Substitutions in an antibody Fv against glycine cleavage system H protein

The target, glycine cleavage system H protein from Carboxydothermus hydrogenoformans: MSVVPKDLKYSREHEWIKVDGNIGIIGITDFAQKSLGDIVFIELPGVGDEISAGDSFGVVESVKAASDLYAPVSGKVVEVNEEVIESPQLVNEDPYGKGWMIKVEISNEAELDELLSPEDYEKLLEEEGE

The starting Fv, numbered sequentially along each chain: VH: EVQLVESGGGLVQPGGSLRLSCAASGFVSKNDIMNWVRQAPGKGLEWVGQIQPKGRGYTTHYAESVKGRFTISRDDSKNSLYLQMNSLKTEDTAVYYCARQTNIFGIVGLYWGQGTTVTVSS VL: DIVMTQTPLSLSVTPGQPASISCKSSQSLVDSFGNTLLNWVLQKPGQSPQRLIYEASNRDSGVPDRFSGSGSGTDFTLKISRVEAEDVGVYYCMQDFELITFGQGTKLEIK

The two are predicted to dock like this:
Amino acid sequence: MSVVPKDLKYSREHEWIKVDGNIGIIGITDFAQKSLGDIVFIELPGVGDEISAGDSFGVVESVKAASDLYAPVSGKVVEVNEEVIESPQLVNEDPYGKGWMIKVEISNEAELDELLSPEDYEKLLEEEGE
Amino acid sequence: EVQLVESGGGLVQPGGSLRLSCAASGFVSKNDIMNWVRQAPGKGLEWVGQIQPKGRGYTTHYAESVKGRFTISRDDSKNSLYLQMNSLKTEDTAVYYCARQTNIFGIVGLYWGQGTTVTVSS
Amino acid sequence: DIVMTQTPLSLSVTPGQPASISCKSSQSLVDSFGNTLLNWVLQKPGQSPQRLIYEASNRDSGVPDRFSGSGSGTDFTLKISRVEAEDVGVYYCMQDFELITFGQGTKLEIK
């Protein structure tokens, strides 16, 4: 049911990262946006902010819940998607495309090895009853 | 599937100490609240305490019956939860369970270990 | 502390017959989003507890549809439409609105 692209890595907190050189593009998965329902508010860090793997980098709020966004890797924020701040529903509509949230310059590439492959993430979703 | 396995239970005299462990066989999420729950012989379930996730500062909370005597800690790098029990009393005799509360974008889970038995007796 | 009060404390039920368990909380369990943070937990003989119902009415994965939860605010009910032998055990209501507290438990037996 949930879409899981093959070119990404995943956290167990349902964030995705797309790695392009030393840059990581980060968002939440199709499973996460479906679980939240209609997203109405997103708070993201600023360009130049440092984030650490496992720490909150922002907040997403839907009509039924608020959740922290957790960094899958450590790095420095180099770009923030202002479109999703203005139009949070883009995360519901296109979680892997227009719904991207931040781009970071990855500071510790070894942290990528702790993330789930698409296959392992699909296995996680099966265990959670998707 | 994450499985929780408690260990460290045993027989101890009043006034003694024990340290319980709870090992998760898989990943412990940054959002997980980890709890200890006990059950005295023939009695109901009693919450002992909890430790909040890293994102909430690992803050701990305890039931009044154990406050000042028990300490909860966690080591996320080892997927482990601990309960240090000091100044043990006979009324602390129970099966001790760890319980994992998850909340993943509005999806709420609750998972239990198998329990470990603590007997406080002369 | 939020007090959870269950009734009855014991049930003896003929297989195939319904069962109903009541739980009352000392204060509302509804959070700021409107979620009701009331759970039903079953402990079968010799086993660890396992959750059946969360948020008052949602069945956990793998829980048969003969189990249903209802209620809002402070008054909650667990119903089993047709009790089976495997349903024996102790049923607890459990709030997770402010820390955790359990009801006293309801022992369900087959007669």

All structures and binding effects described here were predicted by a model, and none was measured in a laboratory.

1. The first variant changed heavy Phe105 to Leu and heavy Ile107 to Val, both in CDR-H3. Phe105 had nestled among target His14, Ile28, Ala32, Leu36, Val60, Ser67 and Leu69, while Ile107 lay against target Phe31 and Ser35. The modelled interface was essentially unchanged, and the start remained the running best. Leucine gave up target Val60 and Leu69 but made a backbone hydrogen bond to Ser67, valine kept only target Phe31, and light Ser61 reached target Gly129. This largely nonpolar pocket apparently tolerated a smaller hydrophobic occupant.

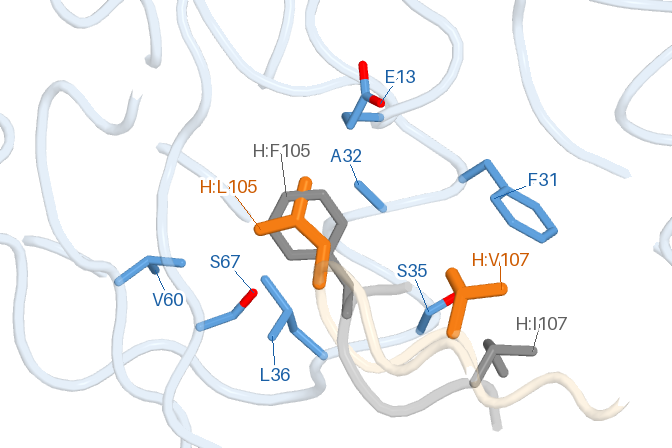
Heavy Phe105 to Leu and Ile107 to Val, with old side chains gray, new ones orange, and target residues including Phe31, Leu36 and Ser67 blue. Here and below, any dashes link polar atoms that lie close in one sampled model; a bond that most other predictions lack is treated as absent in the text.

2. Heavy Gly55 to Tyr altered a CDR-H2 position with no consistent target contact. The modelled interface deteriorated sharply. The Fv could no longer be placed reliably, so any reason is a guess, but a large, rigid ring may have been hard to fit here.

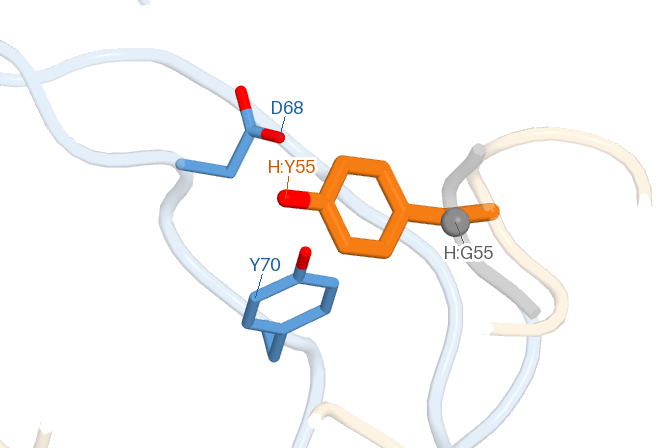
Heavy Gly55 to Tyr, overlaid on the earlier design's pose beside target Asp68 and Tyr70.

3. Heavy Gly55 to Arg put a long, positive side chain at the same unengaged position. The modelled interface deteriorated, though less than with tyrosine. No dependable binding geometry emerged. Arginine's length or charge may have suited the site poorly, despite the acidic target Asp68 nearby.

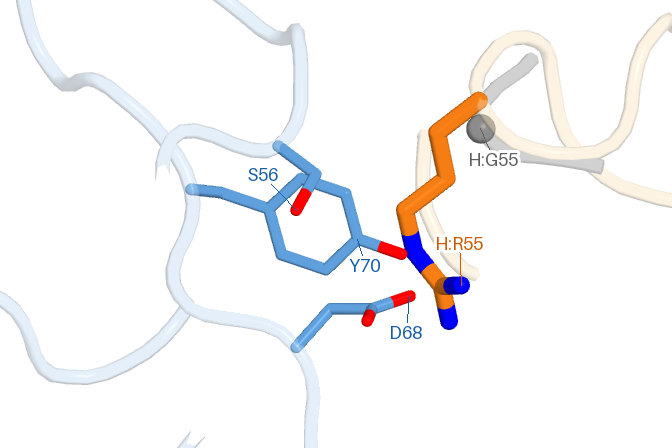
Heavy Gly55 to Arg, overlaid on the earlier design's pose near target Ser56, Asp68 and Tyr70.

4. This variant combined heavy Phe27 to Glu in CDR-H1 with light Phe33 to Met in CDR-L1. The heavy ring had rested on target Arg12, and the light ring on target Glu61, Lys64, Ala65 and Ala66. A large deterioration of the modelled interface followed, leaving the Fv's position uncertain. Glutamate can in principle pair with arginine, but losing aromatic packing at either site may have mattered more.

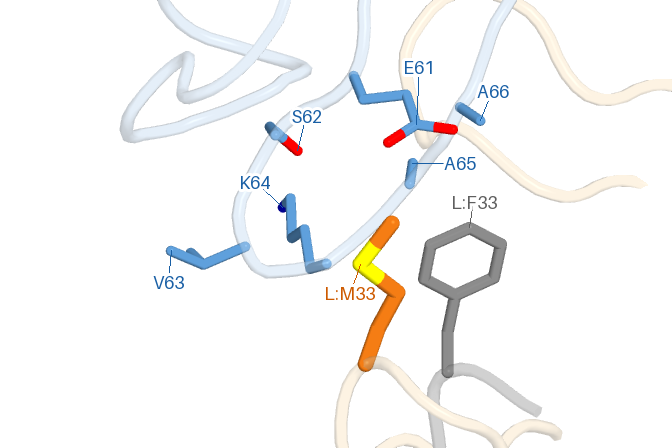
Light Phe33 to Met beside the target stretch from Glu61 to Ala66.

5. Heavy Lys30 to Gly removed a CDR-H1 side chain that only grazed target Gly54. The modelled interface held about level, and the substitution was not kept. Glycine made only a glancing contact with target Glu13, suggesting that this position contributed little with either residue.

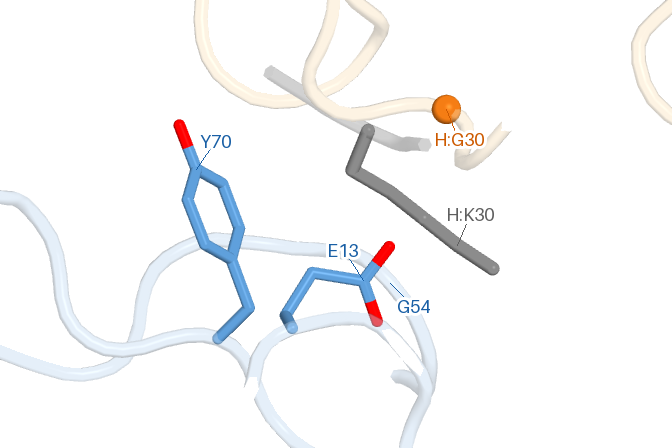
Heavy Lys30 to Gly with target Glu13, Gly54 and Tyr70.

6. Heavy Lys30 to Tyr came together with heavy Ile107 to Glu. The lysine had brushed target Gly54, and the isoleucine had covered target Phe31 and Ser35. With this pair the modelled interface deteriorated, and its contacts could not be assigned with confidence. Placing a carboxylate against the target's phenyl ring was a plausible cost, although the tyrosine could also have contributed.

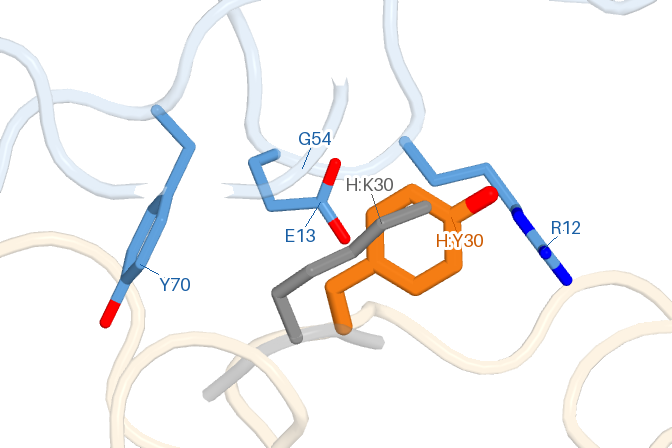
Heavy Lys30 to Tyr near target Arg12, Glu13, Gly54 and Tyr70.

7. Next were heavy Arg56 to Tyr, in CDR-H2, and light Phe33 to Trp. The arginine had formed a salt bridge with target Asp68, and the phenylalanine had lain along target Glu61 and Lys64 to Ala66. The modelled interface deteriorated severely. Without a trustworthy pose, the lost charge pair could not be separated from possible crowding by either new ring.

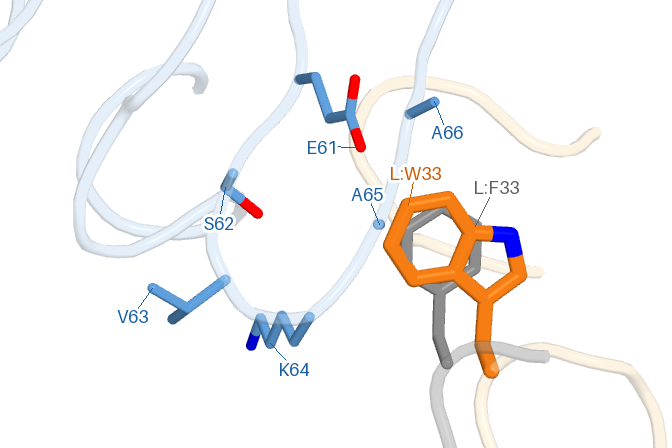
Light Phe33 to Trp alongside target residues Glu61 through Ala66.

8. Heavy Asn31 to His in CDR-H1 was paired with heavy Thr102 to Ser in CDR-H3. The asparagine had touched target Tyr70, while the threonine had no regular partner on the target. The modelled interface improved, and this variant became the running best. Histidine kept target Tyr70 and added Glu13, serine stayed out of contact, and heavy Arg56 lost its salt bridge to target Asp68. The imidazole's broader surface may explain the gain, but neither substitution was tested alone.

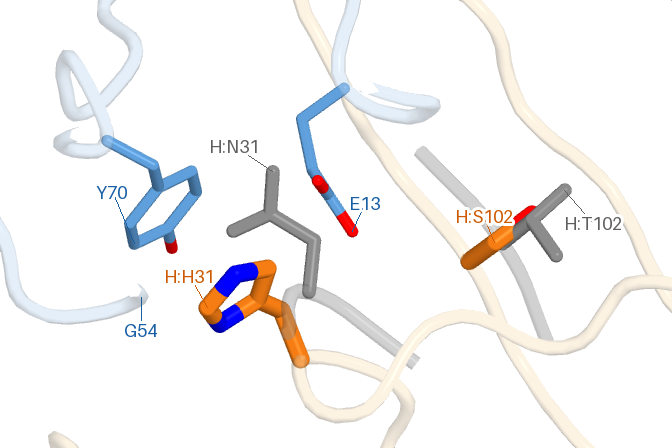
Heavy Asn31 to His and Thr102 to Ser with target Glu13, Gly54 and Tyr70.

9. On that background came heavy Lys30 to His and heavy Ile107 to Asn. The lysine now leaned on target Gly54, and the isoleucine still met target Phe31 and Ser35. Compared with the running best, the modelled interface deteriorated. Histidine scarcely reached target Glu13, and asparagine only skimmed target Ser35. New contacts from heavy Phe27 to target Leu116 and from heavy Ile104 to target His14 apparently did not make up for the packing lost at the substituted sites.

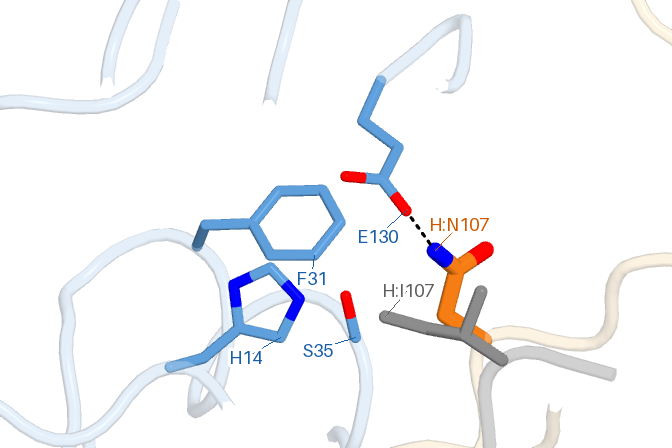
Heavy Ile107 to Asn with target His14, Phe31, Ser35 and Glu130.

10. Heavy His31 to Trp enlarged the ring that sat against target Glu13 and Tyr70. The result was a steep deterioration of the modelled interface, with no reliable placement of the Fv. A space that accommodated asparagine and histidine was probably too tight for an indole.

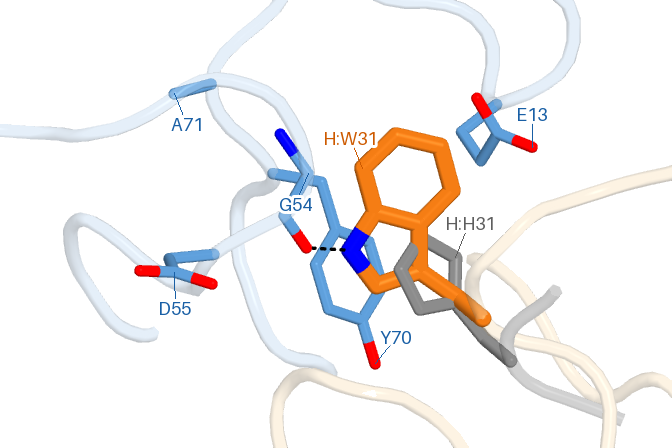
Heavy His31 to Trp among target Glu13, Gly54, Asp55, Tyr70 and Ala71.

11. This variant joined heavy Gly106 to Phe, in CDR-H3, with light Phe33 to Lys. The glycine had only faint contact with target Ala65 and Ser67, whereas the light ring covered target Glu61 and Lys64 to Ala66. The modelled interface deteriorated greatly, and the arrangement of the complex became uncertain. Replacing a flat ring with a positive charge beside target Lys64 may have been costly, though this pair alone could not show which substitution was responsible.

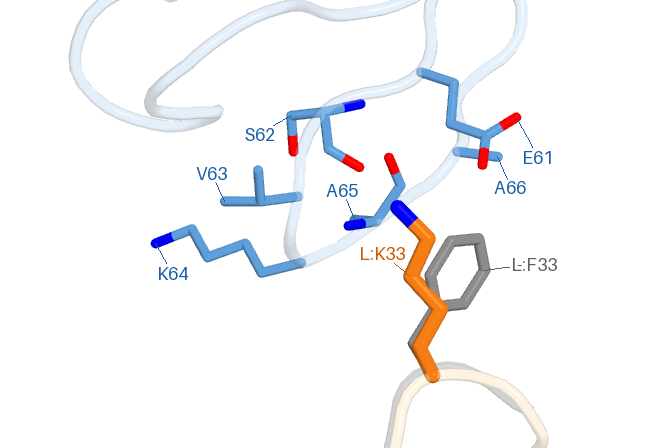
Light Phe33 to Lys, overlaid on the earlier design's pose beside target Glu61 through Ala66.

12. Heavy Phe27 to Met was combined with heavy Ile107 to Asn. The old residues had contacted target Arg12 and the target Phe31 and Ser35 patch, respectively. Here the modelled interface deteriorated by a wide margin. Methionine still lay on target Arg12, while asparagine hydrogen bonded to target Ser35 but left Phe31. That polar bond seemingly could not replace the nonpolar packing, and losing the ring at heavy 27 may have added to the cost.

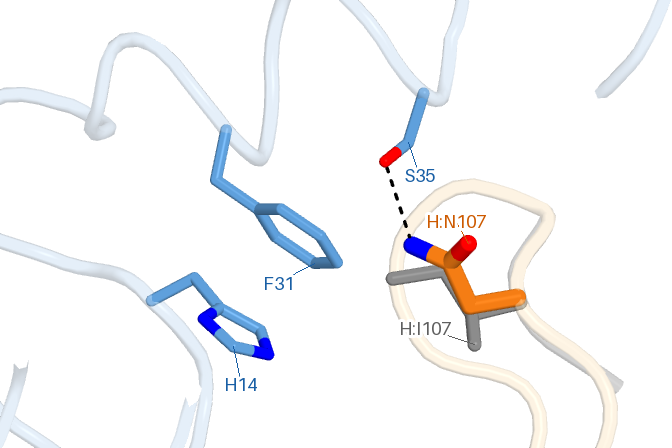
Heavy Ile107 to Asn facing target His14, Phe31 and Ser35.

13. Heavy Gly106 to Tyr was made alone, at the glycine that just brushed target Ala65 and Ser67. The modelled interface improved, giving a new running best. Tyrosine spanned target Ser35, Leu36, Lys64 and Ala65, probably filling vacant space between the helix and the neighbouring strand. Heavy Phe105 also gained target Glu15 and heavy Ile107 gained target His14, although heavy Glu1 came near the similarly charged target Glu127. Since a ring fitted here, the light-chain lysine became the likelier culprit in variant 11.

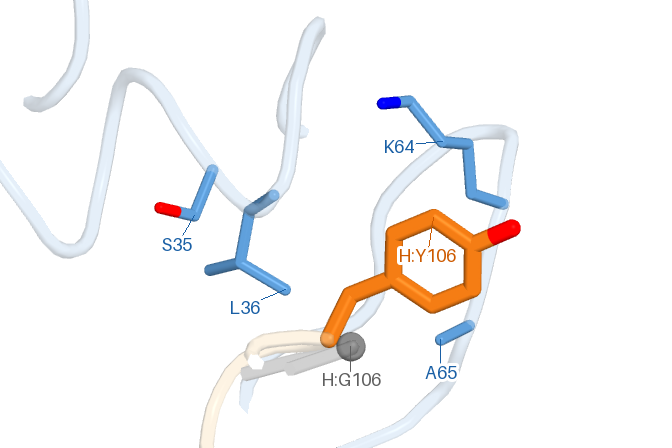
Heavy Gly106 to Tyr with target Ser35, Leu36, Lys64 and Ala65.

14. Heavy Phe105 to Trp changed the residue surrounded by target His14, Glu15, Ile28, Ala32, Leu36, Val60, Ser67 and Leu69, whose backbone also hydrogen bonded to Ser67. The modelled interface deteriorated drastically. No convincing pose remained to inspect, but the pocket probably lacked room for a ring larger than phenylalanine's.

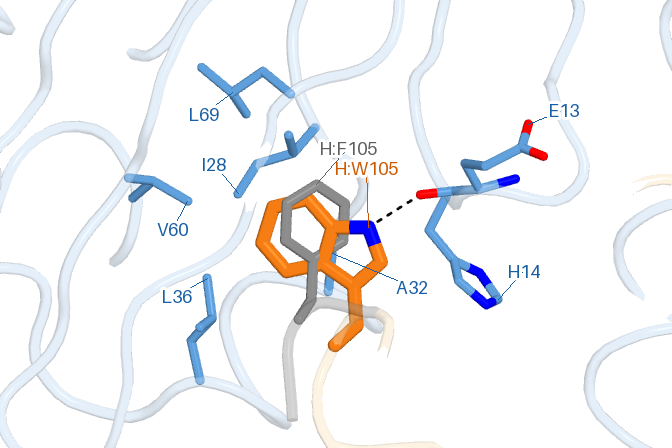
Heavy Phe105 to Trp among target residues including His14, Ile28, Leu36, Val60 and Leu69.

15. Heavy Gly55 to Leu was made together with heavy Phe105 to Met. The glycine still had no lasting target contact, and the phenylalanine occupied the pocket just described. The modelled interface improved, and both substitutions entered the running best. Leucine settled against target Tyr70. Methionine packed more narrowly, on target Ile28, Ala32 and Leu36, with backbone hydrogen bonds to target Ser35 and Ser67. The heavy Tyr106 backbone also bonded to target Ser35, while light Ser61 lost a hydrogen bond to the target Gly129 backbone. A medium-sized aliphatic group may have fitted where tyrosine and arginine had not, and flexible methionine may have let CDR-H3 settle closer, but their shares of the gain were unresolved.

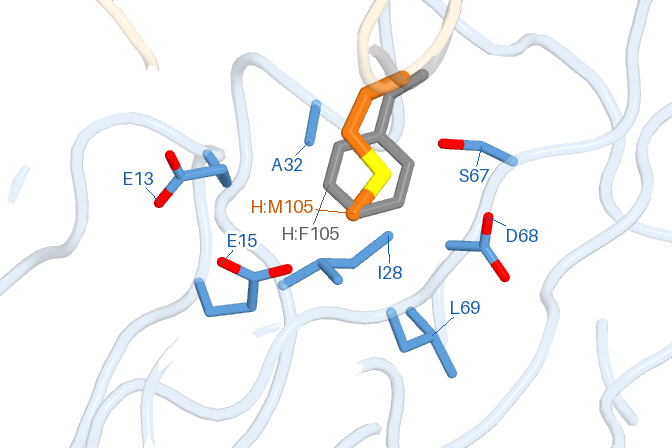
Heavy Phe105 to Met among target residues including Glu15, Ile28, Ala32 and Ser67.

16. Heavy Ile104 to Asn replaced a CDR-H3 side chain that rested on target Glu13 and Tyr70. The modelled interface deteriorated sharply, and the Fv had no well-defined position. Because the two residues are fairly close in size, the loss of nonpolar surface against the target tyrosine was a likely cause.

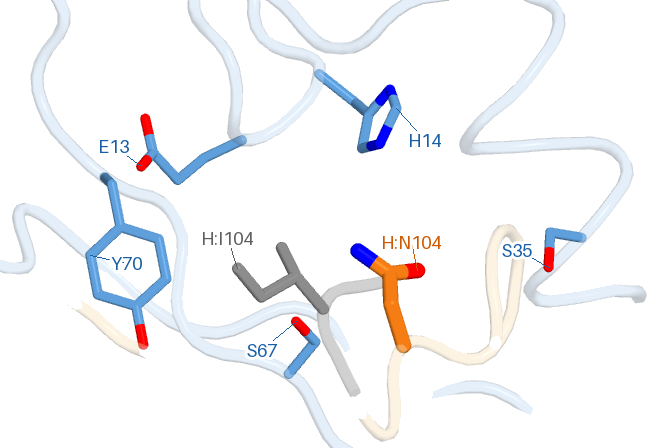
Heavy Ile104 to Asn, overlaid on the earlier design's pose with target Glu13, His14, Ser35, Ser67 and Tyr70.

The best design overall was variant 15, whose modelled interface was confidently predicted and greatly improved over the start. It carried heavy Asn31 to His, Gly55 to Leu, Thr102 to Ser, Phe105 to Met and Gly106 to Tyr, with the light chain unchanged.

Its sequence: VH: EVQLVESGGGLVQPGGSLRLSCAASGFVSKHDIMNWVRQAPGKGLEWVGQIQPKLRGYTTHYAESVKGRFTISRDDSKNSLYLQMNSLKTEDTAVYYCARQSNIMYIVGLYWGQGTTVTVSS VL: DIVMTQTPLSLSVTPGQPASISCKSSQSLVDSFGNTLLNWVLQKPGQSPQRLIYEASNRDSGVPDRFSGSGSGTDFTLKISRVEAEDVGVYYCMQDFELITFGQGTKLEIK

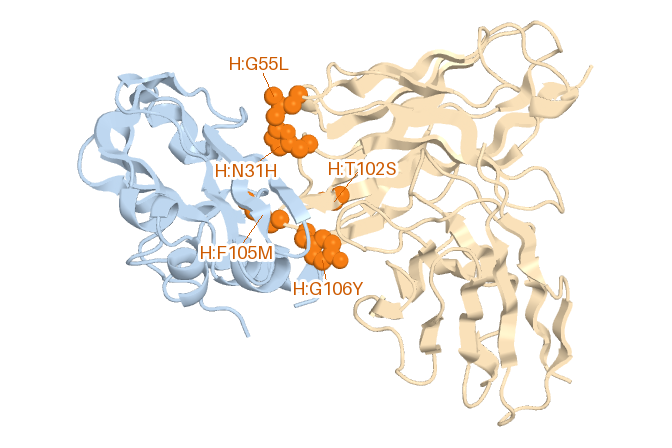
The whole final complex, with the target pale blue, the Fv pale orange and the side chains that differ from the start as orange spheres.

For this target, the predictions favored a hydrophobic CDR-H3 with closely matched side-chain sizes. Heavy 105 suited methionine, phenylalanine or leucine against target Ile28, Ala32 and Leu36, supported in the best design by backbone hydrogen bonds to target Ser35 and Ser67. Heavy 106 did better with a tyrosine reaching from that helix to target Lys64 and Ala65. On either side, the model preferred isoleucine at heavy 104 against target Tyr70, and isoleucine or valine at heavy 107 against target Phe31.

Around this core, the favored design placed heavy His31 and Leu55 on target Tyr70, though each arrived with another substitution. It retained heavy Phe27, now against target Lys123 and Leu124, along with light Phe33 over target Glu61 and Lys64 to Ala66, and the hydrogen bond from light Asn35 to the target Lys64 backbone. The heavy Lys30 side chain and the heavy Arg56 salt bridge appeared less important.

The predictions argued against tryptophan at heavy 31 or 105, tyrosine or arginine at heavy 55, and asparagine at heavy 104. On the weaker evidence of paired substitutions, they also disfavored polar residues at heavy 107 and the replacements tried for heavy Phe27 and light Phe33.